# Binder design against a TonB C-terminal domain, one mutation at a time

The target is a TonB C-terminal domain-containing protein from a bacterium of the genus *Archangium*.

Target sequence: MDRPGDVVLFQEGLMEKPRLLSGPIPRYTQEALQQRVEGTFIARCIITREGETEGCCVVKPLAQAEPAATRAQEEQRYQPAVWRHMDAVILSALYEQRYTPITWQGQPLDVDYTFTITLSRHRP

Starting binder: MSALEMLREVIKEHPEDFREIFRKMMEDNNMTEKQVEEYLLANYKEGLKAGDSPYDVYYIIITP

The structures and the effects on binding described here all come from a computer model's predictions; none were measured in the lab.

## 1. I61->V

I61 sits in the binder's only strand, which lies alongside a strand of the target. Its recorded contact was backbone to backbone, a hydrogen-bonded pairing with the target's T118. The mutation trims the side chain slightly but keeps it greasy and branched.

Computed binding went up, and I61->V was carried into the template, the running best design that each later candidate is built on. The pairing with T118 was unchanged, so the contacts don't explain the gain. They do suggest that a smaller aliphatic side chain is tolerated here.

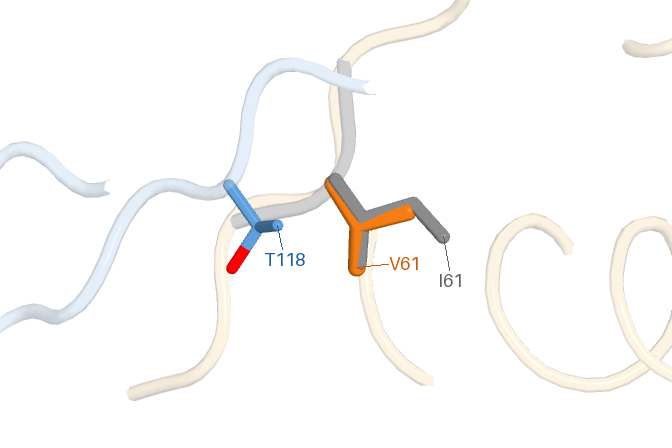
Close-up of I61->V, with the old side chain in gray, the new one in orange and the target's T118 in blue. These views use one predicted model apiece and draw its polar contacts as dashes; the description keeps to bonds found in a majority of the models.

## 2. H14->Y

H14 is in a binder loop, where it packed against H122 and P124 near the end of the target chain. Tyrosine is also aromatic, but larger.

This candidate was predicted to bind far more weakly, so the template stayed as it was. Y14 still packed against both H122 and P124, which leaves the drop unexplained by contacts. The extra size may have fitted poorly.

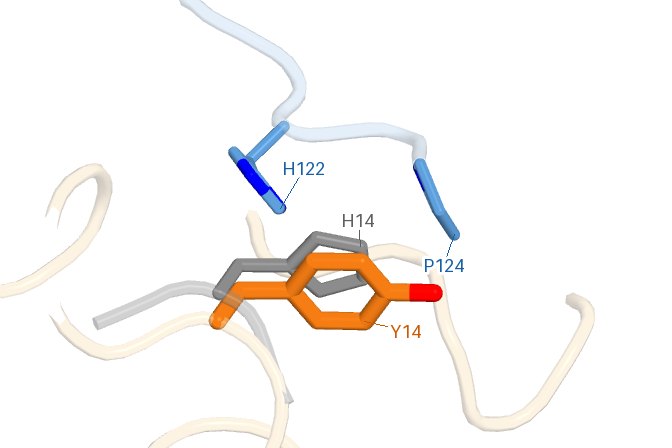
Close-up of H14->Y beside the target's H122 and P124.

## 3. A50->V

A50 lies on the binder's third helix and packed against the target's Q34, itself on a helix. Valine adds a little greasy bulk.

The mutation is expected to hurt binding badly, and it was dropped. The model could not place the variant against the target with any confidence, so there are no new contacts to read. One possible reason is that the helix sits too close to the target for a larger side chain.

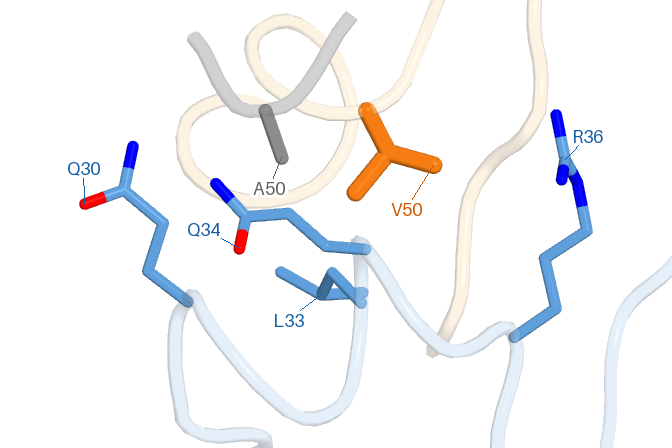
A50->V laid onto the earlier design's pose, near the target's Q30, L33, Q34 and R36.

## 4. D56->W

D56, in the loop before the strand, formed a salt bridge with the target's R121. Tryptophan replaces that negative charge with a large, neutral ring system.

Predicted affinity was lower, and D56 was kept. W56 reached more of the target, packing against R36, R121 and R123, but the salt bridge was gone. Among so many arginines, losing a negative charge is a likely cause.

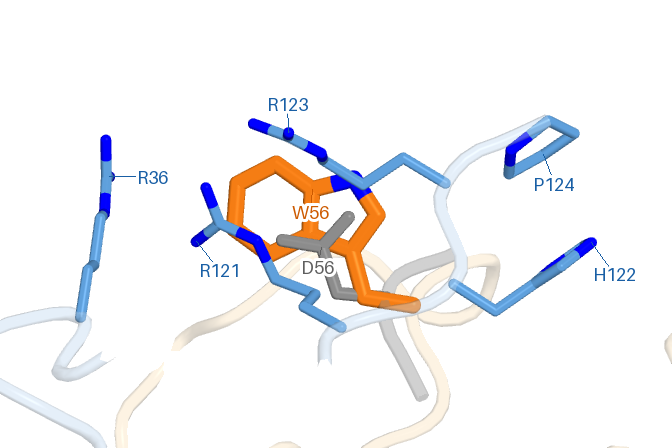
Close-up of D56->W among the target's R36, R121, H122, R123 and P124.

## 5. F18->Y + I60->L

F18, on the second helix, packed against the target's H122. I60, on the strand, packed against P26, R27, Y28 and L119. The first mutation adds a hydroxyl group; the second changes the shape of a greasy side chain without changing its size much.

Together they were predicted to strengthen binding, and both joined the template. Y18 kept its packing and gained a hydrogen bond to H122. L60 let go of R27 and Y28 but picked up I117, keeping P26 and L119. Elsewhere, the binder's D52 formed a salt bridge with the target's R36. A better greasy fit at 60 may have contributed, but the two mutations were not tested apart.

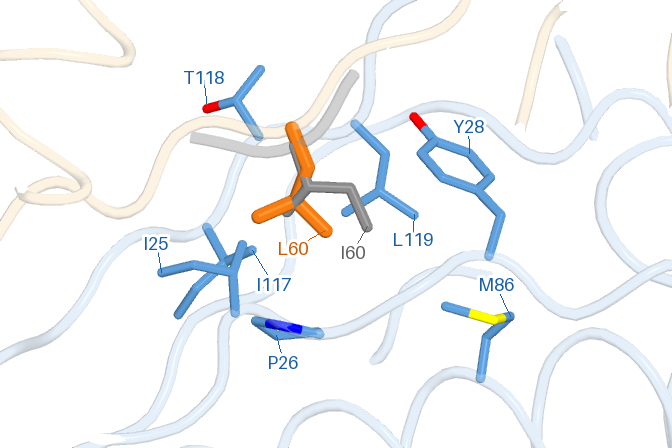
Close-up of I60->L with the target's I25, P26, Y28, M86, I117, T118 and L119.

## 6. D17->N + I62->Y

D17, on the second helix, hydrogen-bonded to H122 and packed against it. I62, on the strand, packed against I117. Here the aspartate loses its charge and the isoleucine becomes a larger, aromatic residue.

Computed binding went down sharply, and neither mutation was kept. N17 held both of its contacts with H122, and Y62 even added P26 and a hydrogen bond to Q97. However, the binder's P64 lost its contacts with Y113. The bulk of Y62 may have disturbed that nearby chain end, though the pair can't be separated.

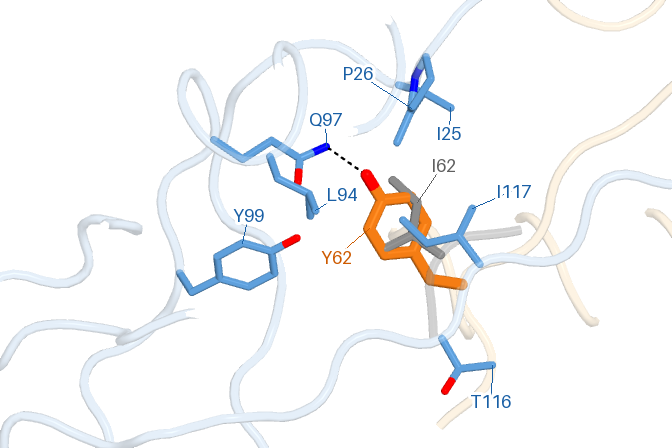
Close-up of I62->Y with the target's I25, P26, L94, Q97, Y99, T116 and I117.

## 7. L60->F

L60, now part of the template, packed against P26, I117 and L119. Phenylalanine is also greasy, but bigger and flat.

The model expects a large loss of binding, so leucine stayed. F60 kept all three contacts and added Y28, M86 and I90. Meanwhile, E46 lost its packing on L33 and D52 its salt bridge with R36. The larger ring may have been accommodated at the expense of the surrounding fit; more contacts did not mean a better candidate.

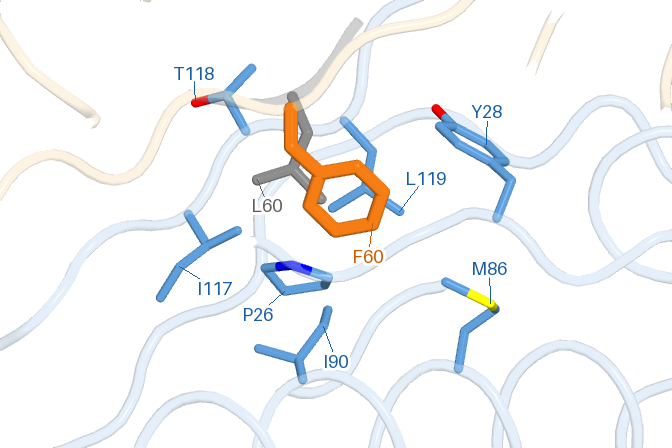
Close-up of L60->F with the target's P26, Y28, M86, I90, I117, T118 and L119.

## 8. M6->K

M6 is on the binder's first helix and had no steady contact with the target. The mutation swaps a greasy side chain for a positively charged one.

Predicted affinity was higher, and K6 entered the template. It made no steady target contact either. Y59 gained packing on H122, while Y18 lost its hydrogen bond to that residue. These small shifts don't account for the improvement; a charged side chain may simply suit a position away from the interface.

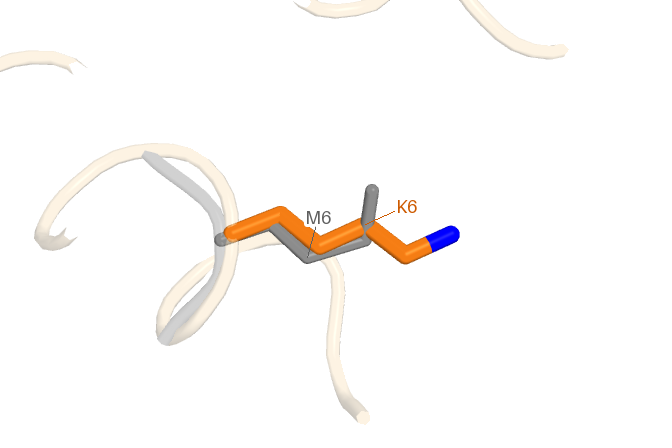
Close-up of M6->K, with no target residue close enough to be drawn.

## 9. Y55->L

Y55, in the loop before the strand, packed against the target's P124. Leucine offers a greasy surface without the ring or hydroxyl.

Binding was predicted to be about the same, and the template was left alone. L55 still packed against P124, which suggests that an aromatic ring isn't essential for this contact.

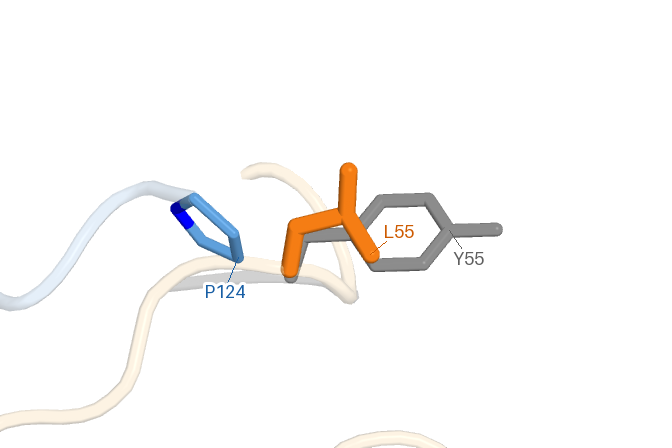
Close-up of Y55->L beside the target's P124.

## 10. A50->R + V57->D

A50 only grazed Q34 in the current template. V57, at the start of the strand, paired through its backbone with H122. Both mutations introduce charge, positive at 50 and negative at 57.

The pair is predicted to weaken binding greatly, and was not carried forward. R50's side chain hydrogen-bonded to the backbone of Q30 and packed against Q30 and Q34. D57 kept its backbone pairing. Yet N30 lost its packing on L20, and N43 its packing on Y28. The long arginine may have strained the close helix contact, but the aspartate could be equally to blame.

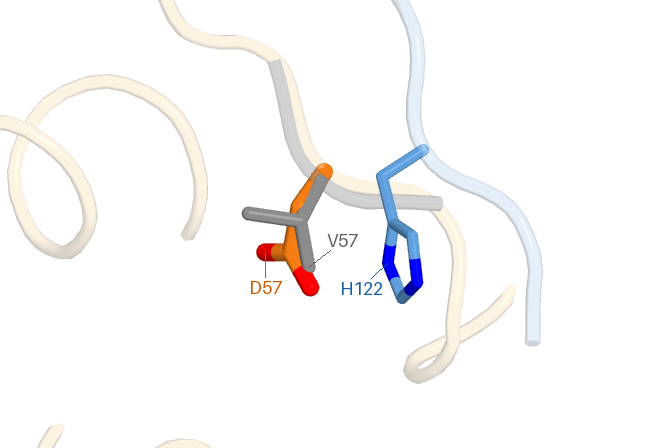
Close-up of V57->D beside the target's H122.

## 11. Y59->E + T63->V

Y59's backbone bonded to Y28 and paired with S120, while its side chain packed against S120 and H122. T63 paired backbone to backbone with T116. One mutation replaces an aromatic ring with a negative charge; the other replaces a hydroxyl with a methyl group.

This candidate was expected to bind less well, and the template didn't change. The backbone bonds at both positions survived, but E59 no longer packed against H122. Losing the ring is a plausible cause, although T63 was changed at the same time.

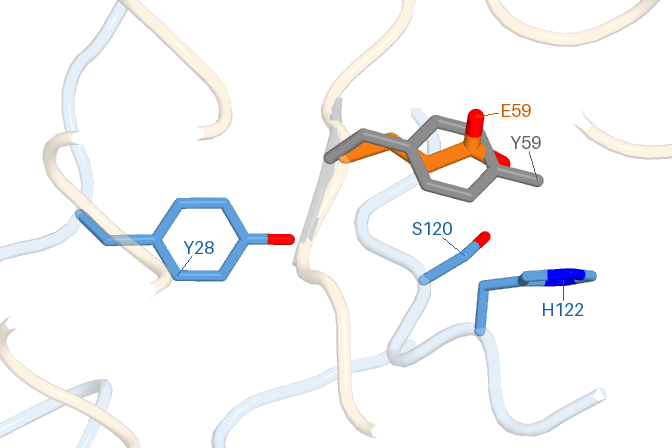
Close-up of Y59->E with the target's Y28, S120 and H122.

## 12. Y39->L + L60->N

Y39, on the third helix, packed against I25, R27 and Y28, and its side chain hydrogen-bonded to the backbone of P26. L60 packed against P26, I117 and L119. The first mutation removes an aromatic ring, and the second puts a polar group in a greasy spot.

Computed binding fell steeply, so both were discarded. L39 lost Y28 and the hydrogen bond. N60's side chain bonded to the backbone of P26, but its packing shrank to L119 alone. Polar asparagine is probably a poor match for these greasy neighbors, though L39 may share the blame.

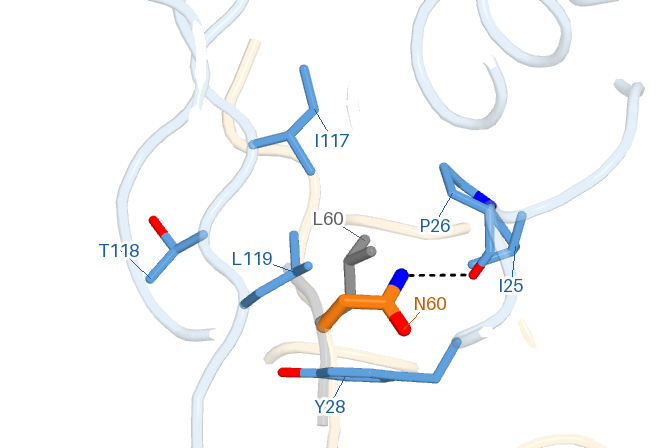
Close-up of L60->N with the target's I25, P26, Y28, I117, T118 and L119.

## 13. Y39->W + V61->T

Y39 had the contacts just described, and V61 paired through its backbone with T118. Tryptophan keeps an aromatic side chain at 39 but enlarges it; threonine makes 61 more polar.

The combination was predicted to hurt binding, and it went no further. W39 reproduced every contact of Y39, including the hydrogen bond, and T61 kept its pairing. E46, however, lost its packing on Q30 and L33. Tryptophan's size may have shifted the helix, but T61 can't be ruled out.

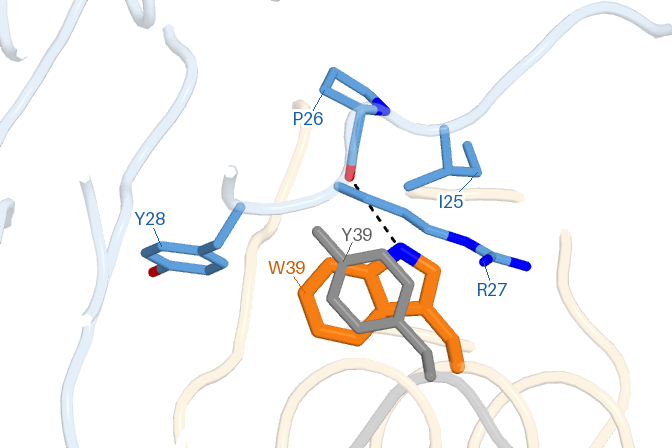
Close-up of Y39->W with the target's I25, P26, R27 and Y28.

## 14. Y39->F

This mutation removes only the hydroxyl from Y39, and with it the means to hydrogen-bond to P26's backbone.

No real change in binding was predicted, and tyrosine stayed in the template. F39 still packed against R27 and Y28 but lost I25 and the hydrogen bond. The aromatic ring probably matters more here than the hydroxyl.

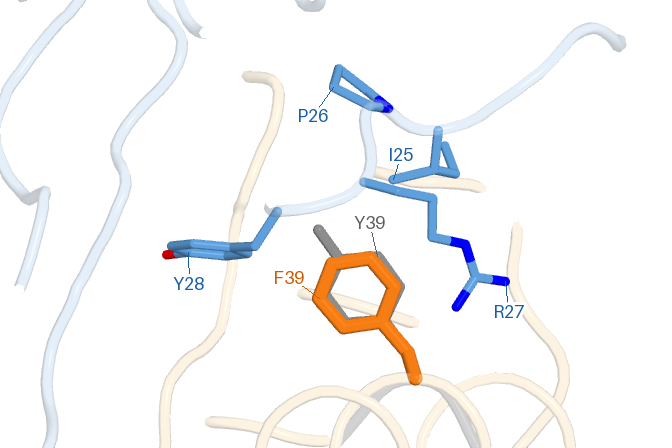
Close-up of Y39->F with the target's I25, P26, R27 and Y28.

## 15. Y39->F + T63->H

The same change at 39 was paired with one at T63, whose contact was its backbone pairing with T116. Histidine is larger and can form side-chain hydrogen bonds.

Predicted affinity barely moved, and the template carried on unchanged. F39 behaved as before. H63 kept the pairing, packed against T116 and hydrogen-bonded to T118. These extra contacts brought no computed benefit, perhaps because this position already does its job through the backbone.

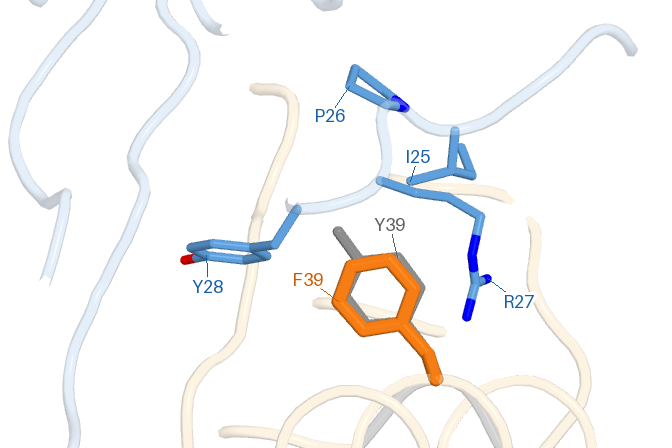
Close-up of Y39->F, from the candidate that also carried T63->H, with the target's I25, P26, R27 and Y28.

## 16. V57->I + L60->N

V57 again contributed its backbone pairing with H122, and L60 its greasy packing. Isoleucine is a mild enlargement; asparagine is polar.

Binding was predicted to be much weaker, and neither mutation was adopted. I57 kept its pairing. N60 again bonded to P26's backbone while keeping only L119 as a packing partner, and Y18 lost its packing on H122. The polar group at 60 is the likelier culprit, but this pair doesn't prove it.

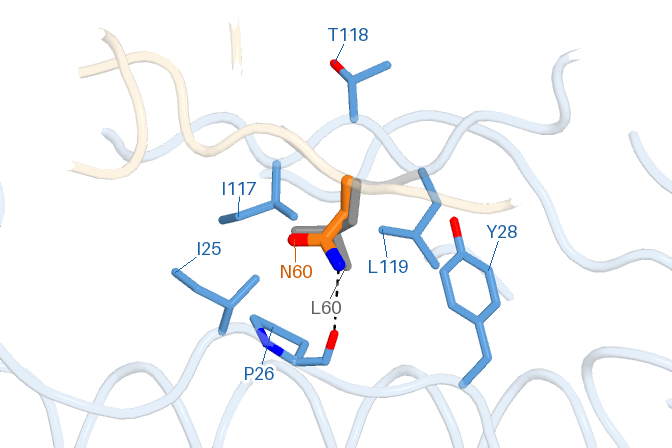
Close-up of L60->N, from the candidate that also carried V57->I, with the target's I25, P26, Y28, I117, T118 and L119.

## 17. L60->K

This time position 60 was changed alone, from leucine to a long, positively charged lysine.

The model predicted a severe loss of binding, and L60 remained. It found no pose it could trust, so no contacts can be compared. A charge where leucine had packed against P26, I117 and L119 is a reasonable explanation.

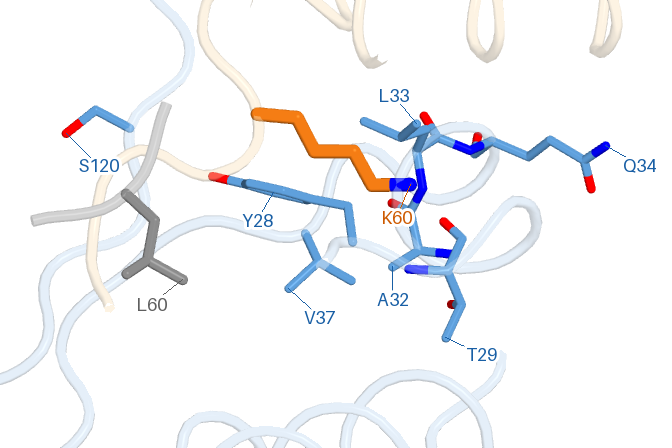
L60->K laid onto the earlier design's pose, near the target's Y28, T29, A32, L33, Q34, V37 and S120.

## 18. H14->Y + E46->L

In the current template H14 packed only against P124. E46, on the third helix, packed against Q30 and L33. Leucine gives up the negative charge for a greasy side chain.

The outcome was about level with the template, which was kept. Y14 held P124. L46 held Q30 and L33, and its backbone bonded to Q30. Greasy contact with L33 may have offset a cost from Y14, but without E46->L alone that remains a guess.

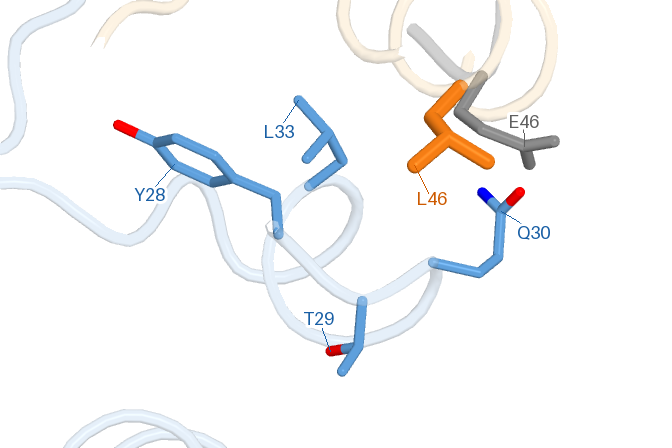
Close-up of E46->L with the target's Y28, T29, Q30 and L33.

## 19. N29->G

N29, near the end of the second helix, packed against the target's I25. Glycine removes the side chain altogether.

The mutation was predicted to weaken binding, and asparagine was retained. G29 only skimmed L20 and I25. With no side chain, it has little to pack with, which probably explains the loss.

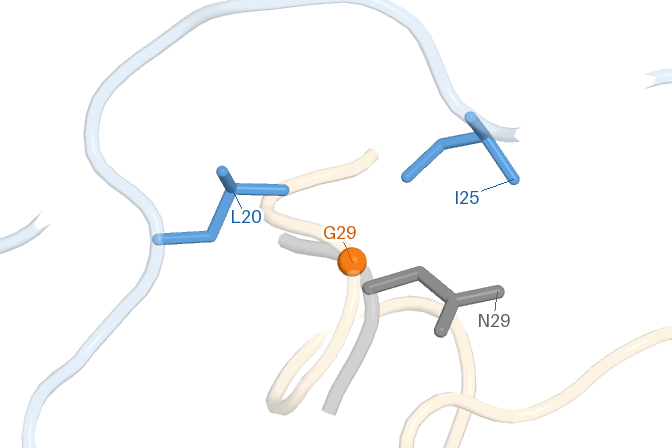
Close-up of N29->G with the target's L20 and I25.

## The final design

The best candidate was the template from trial 8, carrying F18->Y, I60->L, I61->V and M6->K. Its predicted binding was far better than the starting binder's.

Final binder: MSALEKLREVIKEHPEDYREIFRKMMEDNNMTEKQVEEYLLANYKEGLKAGDSPYDVYYLVITP

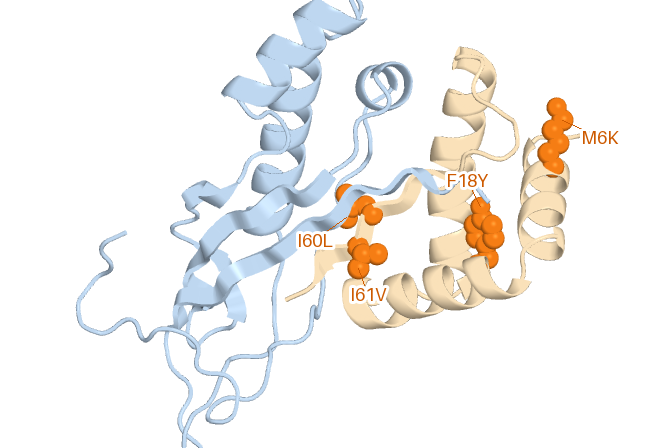
The whole final complex, with the target in pale blue, the binder in pale orange and the changed side chains as orange spheres.

## What this target wants from a binder

The predictions favor a binder strand, residues 57 to 63, that pairs with the target's strand from T116 to H122. Much of that pairing is backbone to backbone, so it can survive a mutation that still hurts the design.

Position 60 is the most demanding. It needs a medium-sized aliphatic side chain, ideally leucine, against P26, I117 and L119. Phenylalanine and lysine each did badly alone, and asparagine was in two poor pairs. At 61, valine was favored over isoleucine; threonine appeared only in a weaker pair.

At 39, keep an aromatic ring for R27 and Y28. Tyrosine and phenylalanine came out about alike, while leucine and tryptophan appeared only in losing pairs. At 59, an aromatic ring that can reach H122 looks preferable to glutamate, with some doubt because T63 changed too.

Keep a negative charge at 56 for R121, and a side chain at 29 for I25. Keep 50 small: valine hurt by itself, and arginine failed alongside another mutation. Position 55 seems to need only a greasy contact with P124. Tyrosine at 14 is risky, having hurt alone but not beside E46->L.

Above all, avoid judging a mutation by how much it touches. Several candidates gained contacts and were still predicted to bind less well, while M6->K helped without steadily touching the target at all.